Substitutions in a nanobody directed at a bacterial response regulator domain

The site posed a problem of mixed chemistry: acidic, basic and nonpolar side chains lay close together across helices, strands and loops. A binder had to cover the nonpolar groups without leaving charged ones buried and unpaired. The target was a response regulatory domain-containing protein from Deltaproteobacteria bacterium RBG_13_61_14, possibly a single domain of the full protein, and the binder was a 126-residue nanobody. Every structure and binding outcome described here was computed, and none was measured.

Target sequence: MEKKILIVDDEDAIRELIRLTLEDEGYELYEAFDGQQALLKAQEIKPDLIILDVMMPRVVGYMVCREIKENPETQNSTILFISSRSSRTALNTMEMEGGDDYIIKPFEPSELRAKVKKLLGLD

Starting nanobody sequence: QVQLQESGGGLVQAGGSLRLSCAASGGVSSLKTMAWFRQAPGKAREFAAGINVISGDTDYEDSVKGRFTISRDNAKNTMYLQMNSLKPEDTAVYYCAAAKRFIVEGGYEEERFDYWGKGTQVTVSS

This is the structural model for those sequences.
């Protein structure tokens, strides 16, 4: 019934912004502030959607995505990448890492709300 | 193995409309992107319209914006291309394509697609 969303970002301000954007939409919101916590919580919660800021040291962000998608217990979570990098090289890398969609910072709150609703099939 | 089958092509007068369908079967749960490409006589195959299978976000080549609408029926695993206000320049073989990865806006290039249909001819007469 209620959708579960895990928000992963090492910057407190960014996690807070995302949480405030989504808090009145009827979701169960969970947070992780590093890669280890993200993997533990993905396993424990099995969220419907993971919002993953790849600008946590990029190696860590993409490794988190790969581990989630390669683990049968967590591979069904939809992954939305968030990134401030929009170069062709960065976009090509993001496409190859196994996520499901993306959003580029800076974004409007309405843009994030709409993307999340679409990815969860609630539109 | 994913299989893609197009239908709905044909002959139509300029100003007319056609609706193309692409039915996907096989390992469809692996698909993240679907698209229509087209190849006019004597030209390279070019992107026309694309859709993210999960989010439903769409992208269009500039020459078809406002005239073509891509959509998908998730229950039927079928993608559609509604083509309105057709012009003789739209005459082409239209191909359904699918990919196992999401594709960023502006990145719909042929080599990114893993599966292809055989194509359906659309001919627009003046």
């Amino acid at each position: 019934m209620e959708k579960k969303i895990l928000i992963v970002d090492d910057e407190d301000a960014i996690r807070e912004l995302i949480r405030l954007t989504l808090e009145d939409e009827g979701y169960e919101l969970y947070e992780a502030f590093d890669g280890q916590q993200a993997l533990l919580k993905a396993q424990e919660i099995k969220p419907d959607l993971i919002i993953l800021d790849v600008m946590m040291p990029r190696v860590v962000g993409y490794m988190v995505c790969r581990e989630i998608k390669e683990n049968p217990e967590t591979q069904n979570s939809t992954i939305l990448f968030i990134s401030s990098r929009s170069s062709r090289t960065a976009l090509n890398t993001m496409e190859m890492e196994g996520g499901d969609d993306y959003i580029i910072k800076p974004f409007e709150p309405s843009e994030l709300r709409a993307k999340v609703k679409k990815l969860l099939g609630l539109d | 193995q994913v299989q893609l089958q197009e239908s709905g092509g044909g002959l139509v007068q300029a100003g007319g409309s056609l609706r193309l369908s692409c039915a996907a079967s096989g390992g469809v749960s692996s698909l993240k992107t679907m698209a229509w490409f087209r190849q006019a006589p004597g030209k390279a195959r070019e992107f026309a319209a694309g859709i993210n299978v999960i989010s439903g976000d769409t992208d269009y080549e500039d020459s078809v914006k406002g005239r073509f609408t891509i959509s998908r029926d998730n229950a039927k695993n079928t993608m559609y291309l509604q083509m309105n206000s057709l012009k003789p320049e739209d005459t082409a073989v239209y191909y359904c394509a699918a990919a196992k990865r999401f594709i960023v806006e502006g990145g719909y290039e042929e080599e990114r697609f893993d599966y292809w249909g055989k194509g359906t001819q659309v001919t627009v007469s003046s």

Residues were numbered sequentially along each chain, not by an antibody convention. In the starting model, nanobody K32 in CDR1 formed a salt bridge with target D100, and D57 in CDR2 formed salt bridges with target K115 and K118. From CDR3, R112 paired with target E95, and E105 made a backbone hydrogen bond to target Y102. Each design carried one substitution in the baseline, meaning the best nanobody up to that point.

1. F102M, in CDR3, left predicted binding essentially unchanged. The phenylalanine had lain against target F81, M94, E95, G99, D100, D101 and Y102, and methionine reached the same residues, while nanobody R112 gained packing against target E95. A flexible nonpolar chain could apparently stand in for the aromatic ring. The starting nanobody remained the baseline.

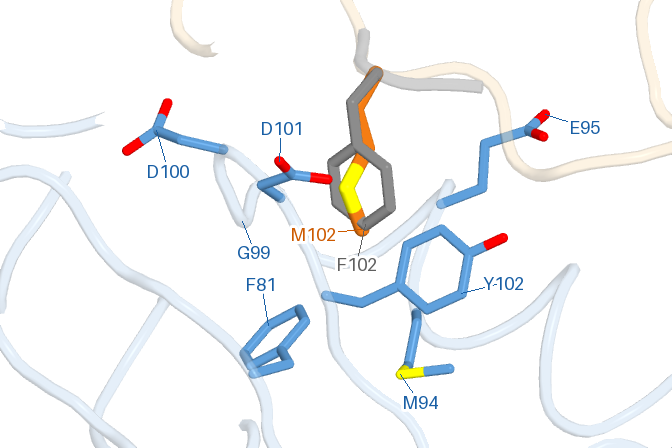
F102M among target F81, M94, E95 and Y102, with the old side chain in gray, the new one in orange and target residues in blue. These views use one predicted model apiece and draw its polar contacts as dashes; a bond that most other predictions lack is treated as absent in the text.

2. With G106L, also in CDR3, predicted affinity was much lower. The glycine had only grazed target R88, and the leucine variant could not be placed on the target with confidence. So slight a contact did not explain the loss. The loop may have needed glycine's backbone freedom, or lacked room for a side chain.

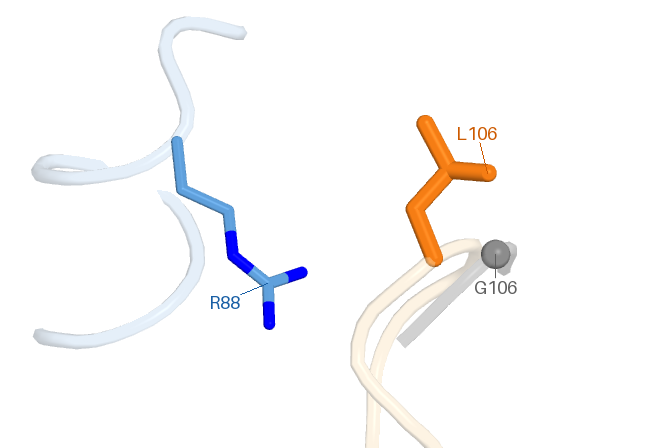
G106L and target R88.

3. I54L, in CDR2, was inferior by the score. Isoleucine had rested on target D100 and L119, and leucine kept both contacts and extended to target T78. The added contact brought no benefit, perhaps because branching farther from the backbone put bulk where it was poorly accommodated. Isoleucine was retained.

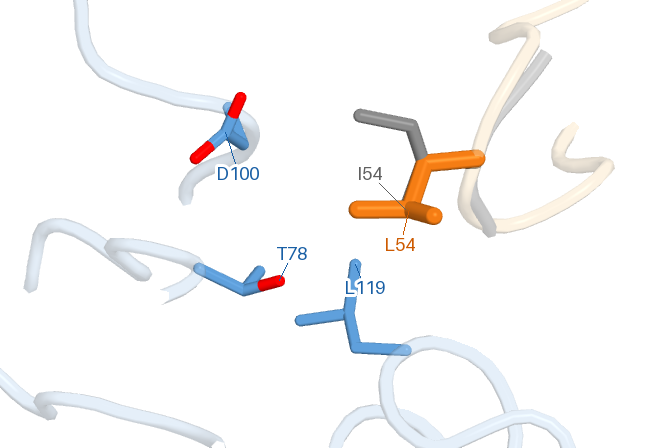
I54L with target T78, D100 and L119.

4. V104P, in CDR3, was computed to be strongly unfavorable. Valine had fitted against target L91, E95 and Y102, and its backbone had hydrogen-bonded to E95. No reliable complex was obtained with proline, which lacks a backbone NH and restricts the chain's shape. Either property could have disrupted this arrangement.

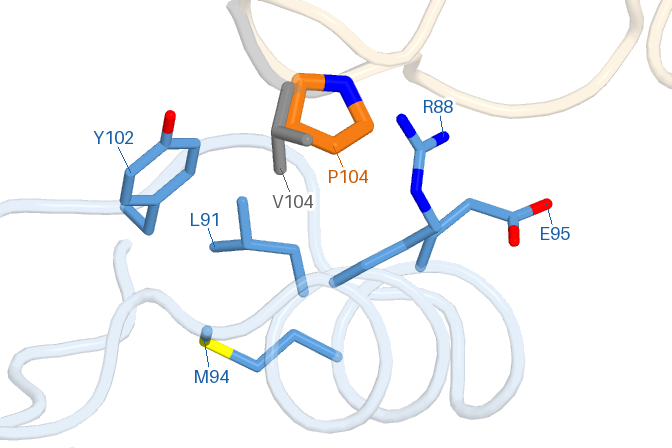
V104P with target R88, L91, M94, E95 and Y102.

5. S55G, in CDR2, sharply reduced predicted binding. Serine had hydrogen-bonded to target D101 while touching target L119, whereas the glycine variant's position on the target was uncertain. Removing the side chain probably cost both interactions and may also have loosened the loop.

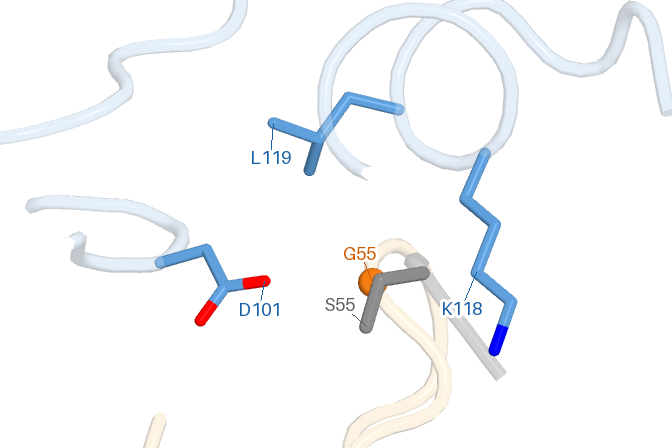
S55G with target D101, K118 and L119.

6. For F102Y, predicted affinity fell far below the baseline. The phenylalanine ring had been surrounded by target residues including F81, M94 and Y102, and adding a hydroxyl left no dependable binding model. Since methionine had been tolerated, the likely difficulty was the extra length or the burial of a polar group without a partner.

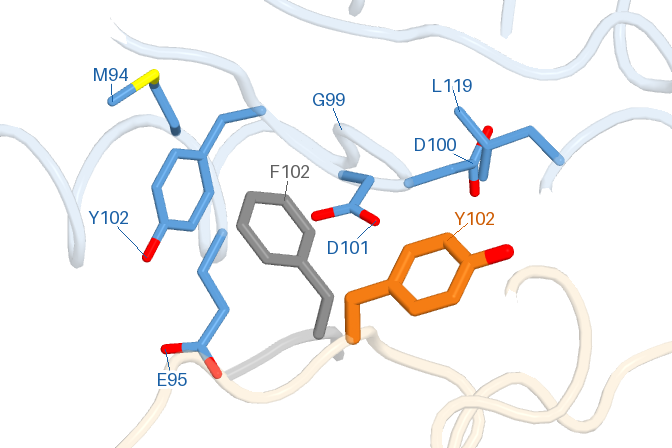
F102Y with target M94, E95, G99, D100, D101, Y102 and L119.

7. S55L was far inferior by the score, and its binding geometry remained unresolved. Leucine might have preserved serine's nonpolar contact with target L119, but it could not hydrogen-bond to target D101 and needed more space. Together with the glycine result, this suggested that the hydroxyl mattered.

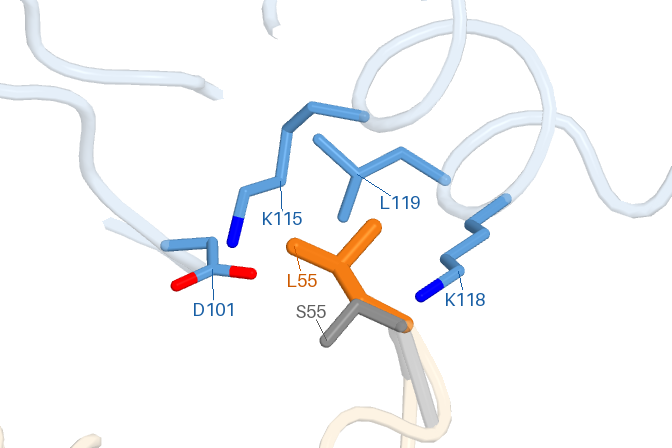
S55L, superimposed on the earlier design's pose, with target D101, K115, K118 and L119.

8. Predicted binding was greatly reduced by R101L, in CDR3. The arginine had lain along target E95, placing a positive charge near that acid, and the leucine variant yielded no trustworthy complex. A shorter, uncharged side chain presumably could not supply the same electrostatic attraction.

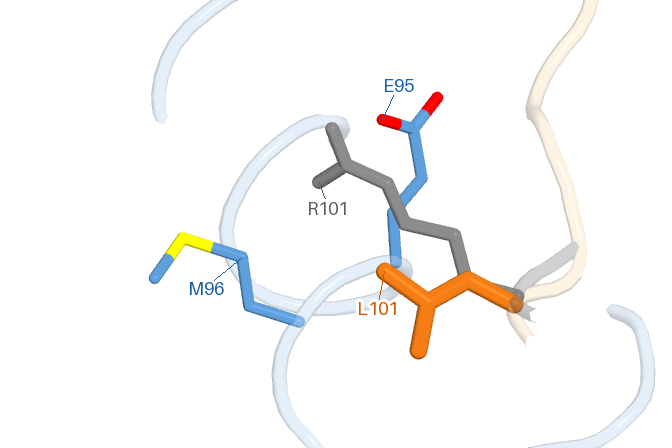
R101L with target E95 and M96.

9. R101Y was likewise computed to be highly unfavorable, with no well-defined placement on the target. Tyrosine offered a broad surface and a hydrogen-bonding group in place of the arginine beside target E95, but no charge. The two substitutions together pointed to a need for arginine's charge or flexible reach.

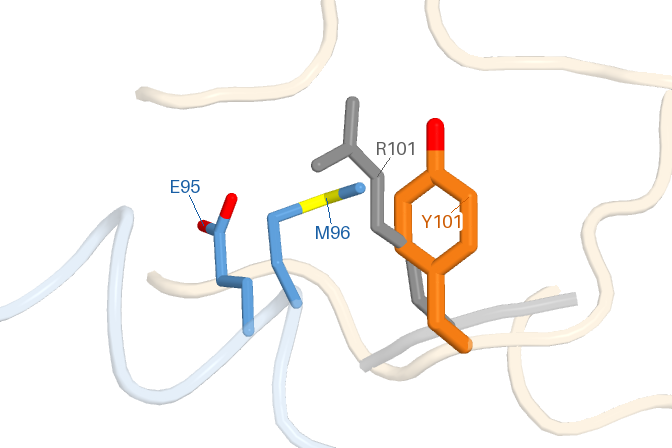
R101Y with target E95 and M96.

10. N52G, in CDR2, gave a much lower predicted affinity. The asparagine had hydrogen-bonded to the backbone of target D100, and the glycine variant could not be docked convincingly. Loss of the side-chain amide, which probably helped fix CDR2 against the target, was the simplest explanation.

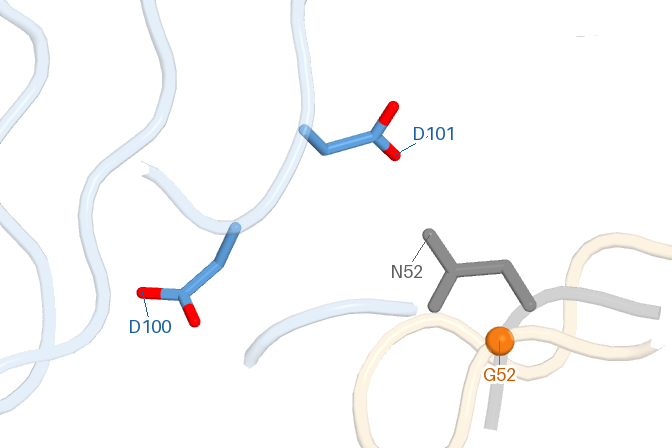
N52G with target D100 and D101.

11. By the score, N52D was also far inferior, and its complex was uncertain. Aspartate nearly matches asparagine in shape but cannot ordinarily donate a hydrogen bond, so it may have broken the link to the target D100 backbone. It would also have brought negative charge close to target D100 and D101.

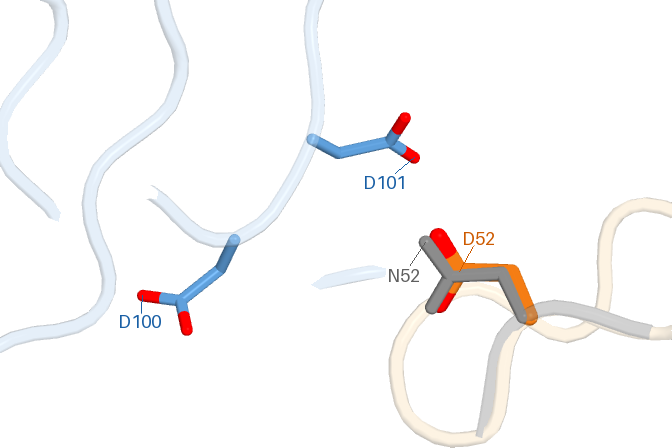
N52D, superimposed on the earlier design's pose, with target D100 and D101.

12. S55D led to a steep reduction in predicted binding and gave no credible bound structure. It replaced the hydroxyl bonded to target D101 with a carboxylate likely to repel that residue, and nearby target K115 and K118 apparently did not compensate. All three substitutions at this position were consistent with a need for a small, neutral hydrogen-bond donor.

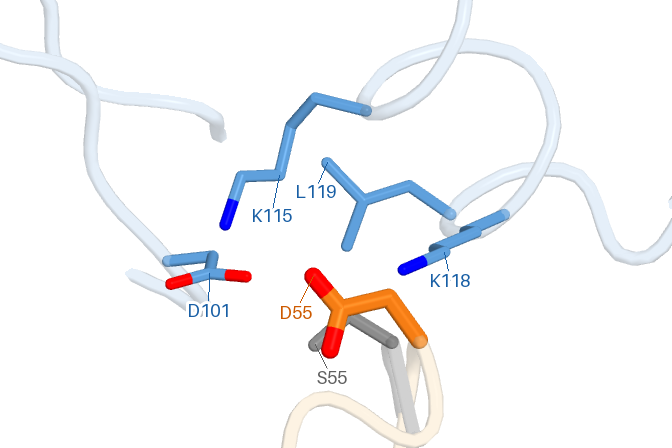
S55D, superimposed on the earlier design's pose, with target D101, K115, K118 and L119.

13. With I54A, predicted affinity was higher. Isoleucine had pressed against target D100 and L119, whereas alanine only brushed D100, K118 and L119. Nanobody K32 also lost its hydrogen bond to the backbone of target G99 and gained packing against target G98 and G99. Given the leucine result, reduced bulk may have let the nanobody settle more comfortably beside the charged D100. This design became the baseline.

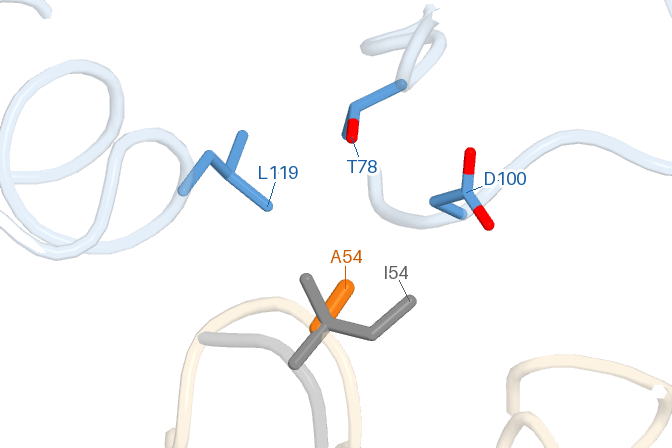
I54A with target T78, D100 and L119.

14. F102M, now made alongside A54, greatly improved predicted binding. Methionine kept phenylalanine's contacts with target F81, M94, E95, G99, D101 and Y102, gave up target D100, and formed a backbone-to-backbone hydrogen bond with E95. Nanobody V104 gained a backbone hydrogen bond to target R88 and contact with target M94. Nanobody A54 closed against target D100, while K32 lost its packing on target G99. Because the same substitution had been neutral in design 1, its benefit depended on alanine at position 54, which may have given the loops room to reseat. Both substitutions were carried forward in the new baseline.

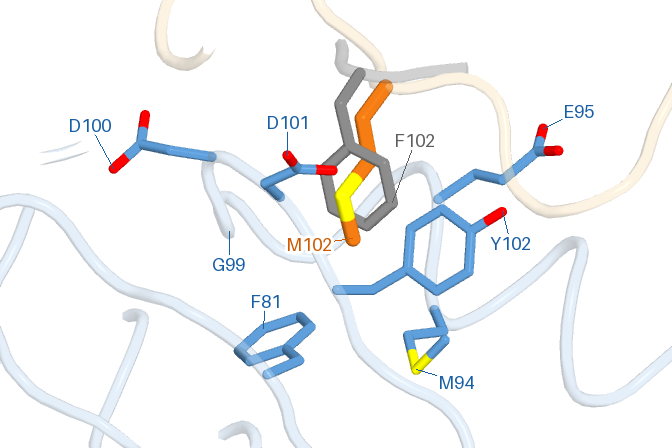
F102M with target F81, M94, E95, G99, D100, D101 and Y102.

15. V104H was computed to be markedly unfavorable. Histidine kept valine's contacts with target L91, E95 and Y102 and its backbone hydrogen bond to E95, and added another hydrogen bond to E95. However, it lost the contact with target M94 and the backbone bond to target R88. Nanobody R101 lost the salt bridge to target E95 and the contact with target M96 that it had in the baseline, and A54 drew away from target D100. A new salt bridge from nanobody E109 to target R88 and renewed contact between nanobody M102 and target D100 did not offset this. The larger, polar ring probably displaced CDR3, and valine was retained.

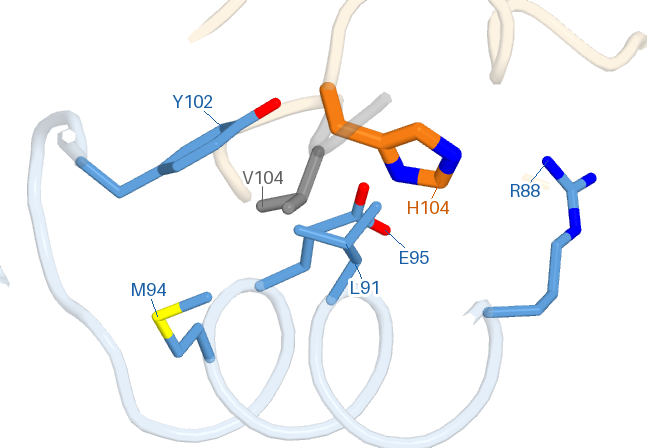
V104H with target R88, L91, M94, E95 and Y102.

16. After M102Q, predicted affinity was far lower, and no complex could be modelled with confidence. Glutamine is similar to methionine in length but would have put a polar amide where methionine met target F81, M94 and Y102. As with tyrosine, the cost of burying a polar group was a plausible cause. The baseline was unchanged.

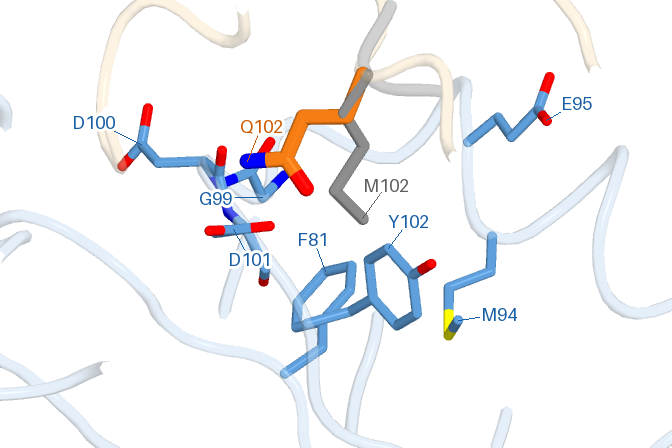
M102Q, superimposed on the earlier design's pose, with target F81, M94, E95, G99, D100, D101 and Y102.

The best nanobody overall was design 14, carrying I54A and F102M. Its predicted binding was greatly improved over the start, and its interface was modelled with confidence.

Final nanobody sequence: QVQLQESGGGLVQAGGSLRLSCAASGGVSSLKTMAWFRQAPGKAREFAAGINVASGDTDYEDSVKGRFTISRDNAKNTMYLQMNSLKPEDTAVYYCAAAKRMIVEGGYEEERFDYWGKGTQVTVSS

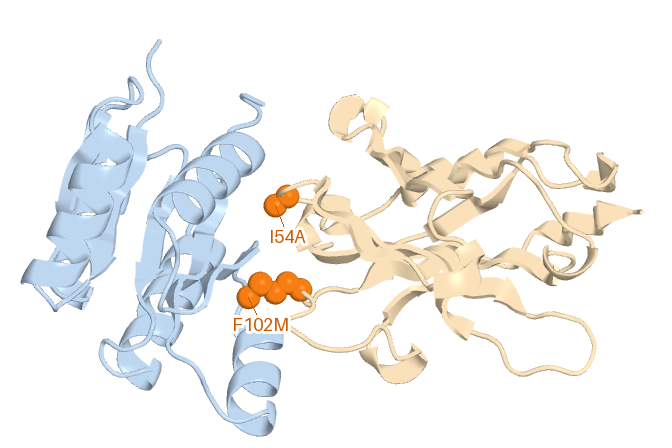
The final complex, with the target in pale blue, the nanobody in pale orange and the side chains that differ from the start as orange spheres.

For this target, the predictions favored a nonpolar CDR3 center surrounded by specific polar contacts. Nanobody position 102 called for a hydrophobic side chain against target F81, M94 and Y102, with methionine preferred once position 54 was alanine. Position 104 suited a compact valine against target L91 and M94, with its backbone free to bond to target R88 and E95. Arginine was favored at 101, beside target E95, and glycine at 106. In CDR2, the predictions favored a small residue at 54 and neutral hydrogen-bonding side chains, N52 and S55, facing target D100 and D101. Nanobody K32, D57, E105 and R112 supplied salt bridges in the final model but were never varied, so their importance was untested. The computed results argued against polar groups at 102, proline or histidine at 104, uncharged replacements at 101, leucine at 54, 55 or 106, and glycine or aspartate at 52 or 55.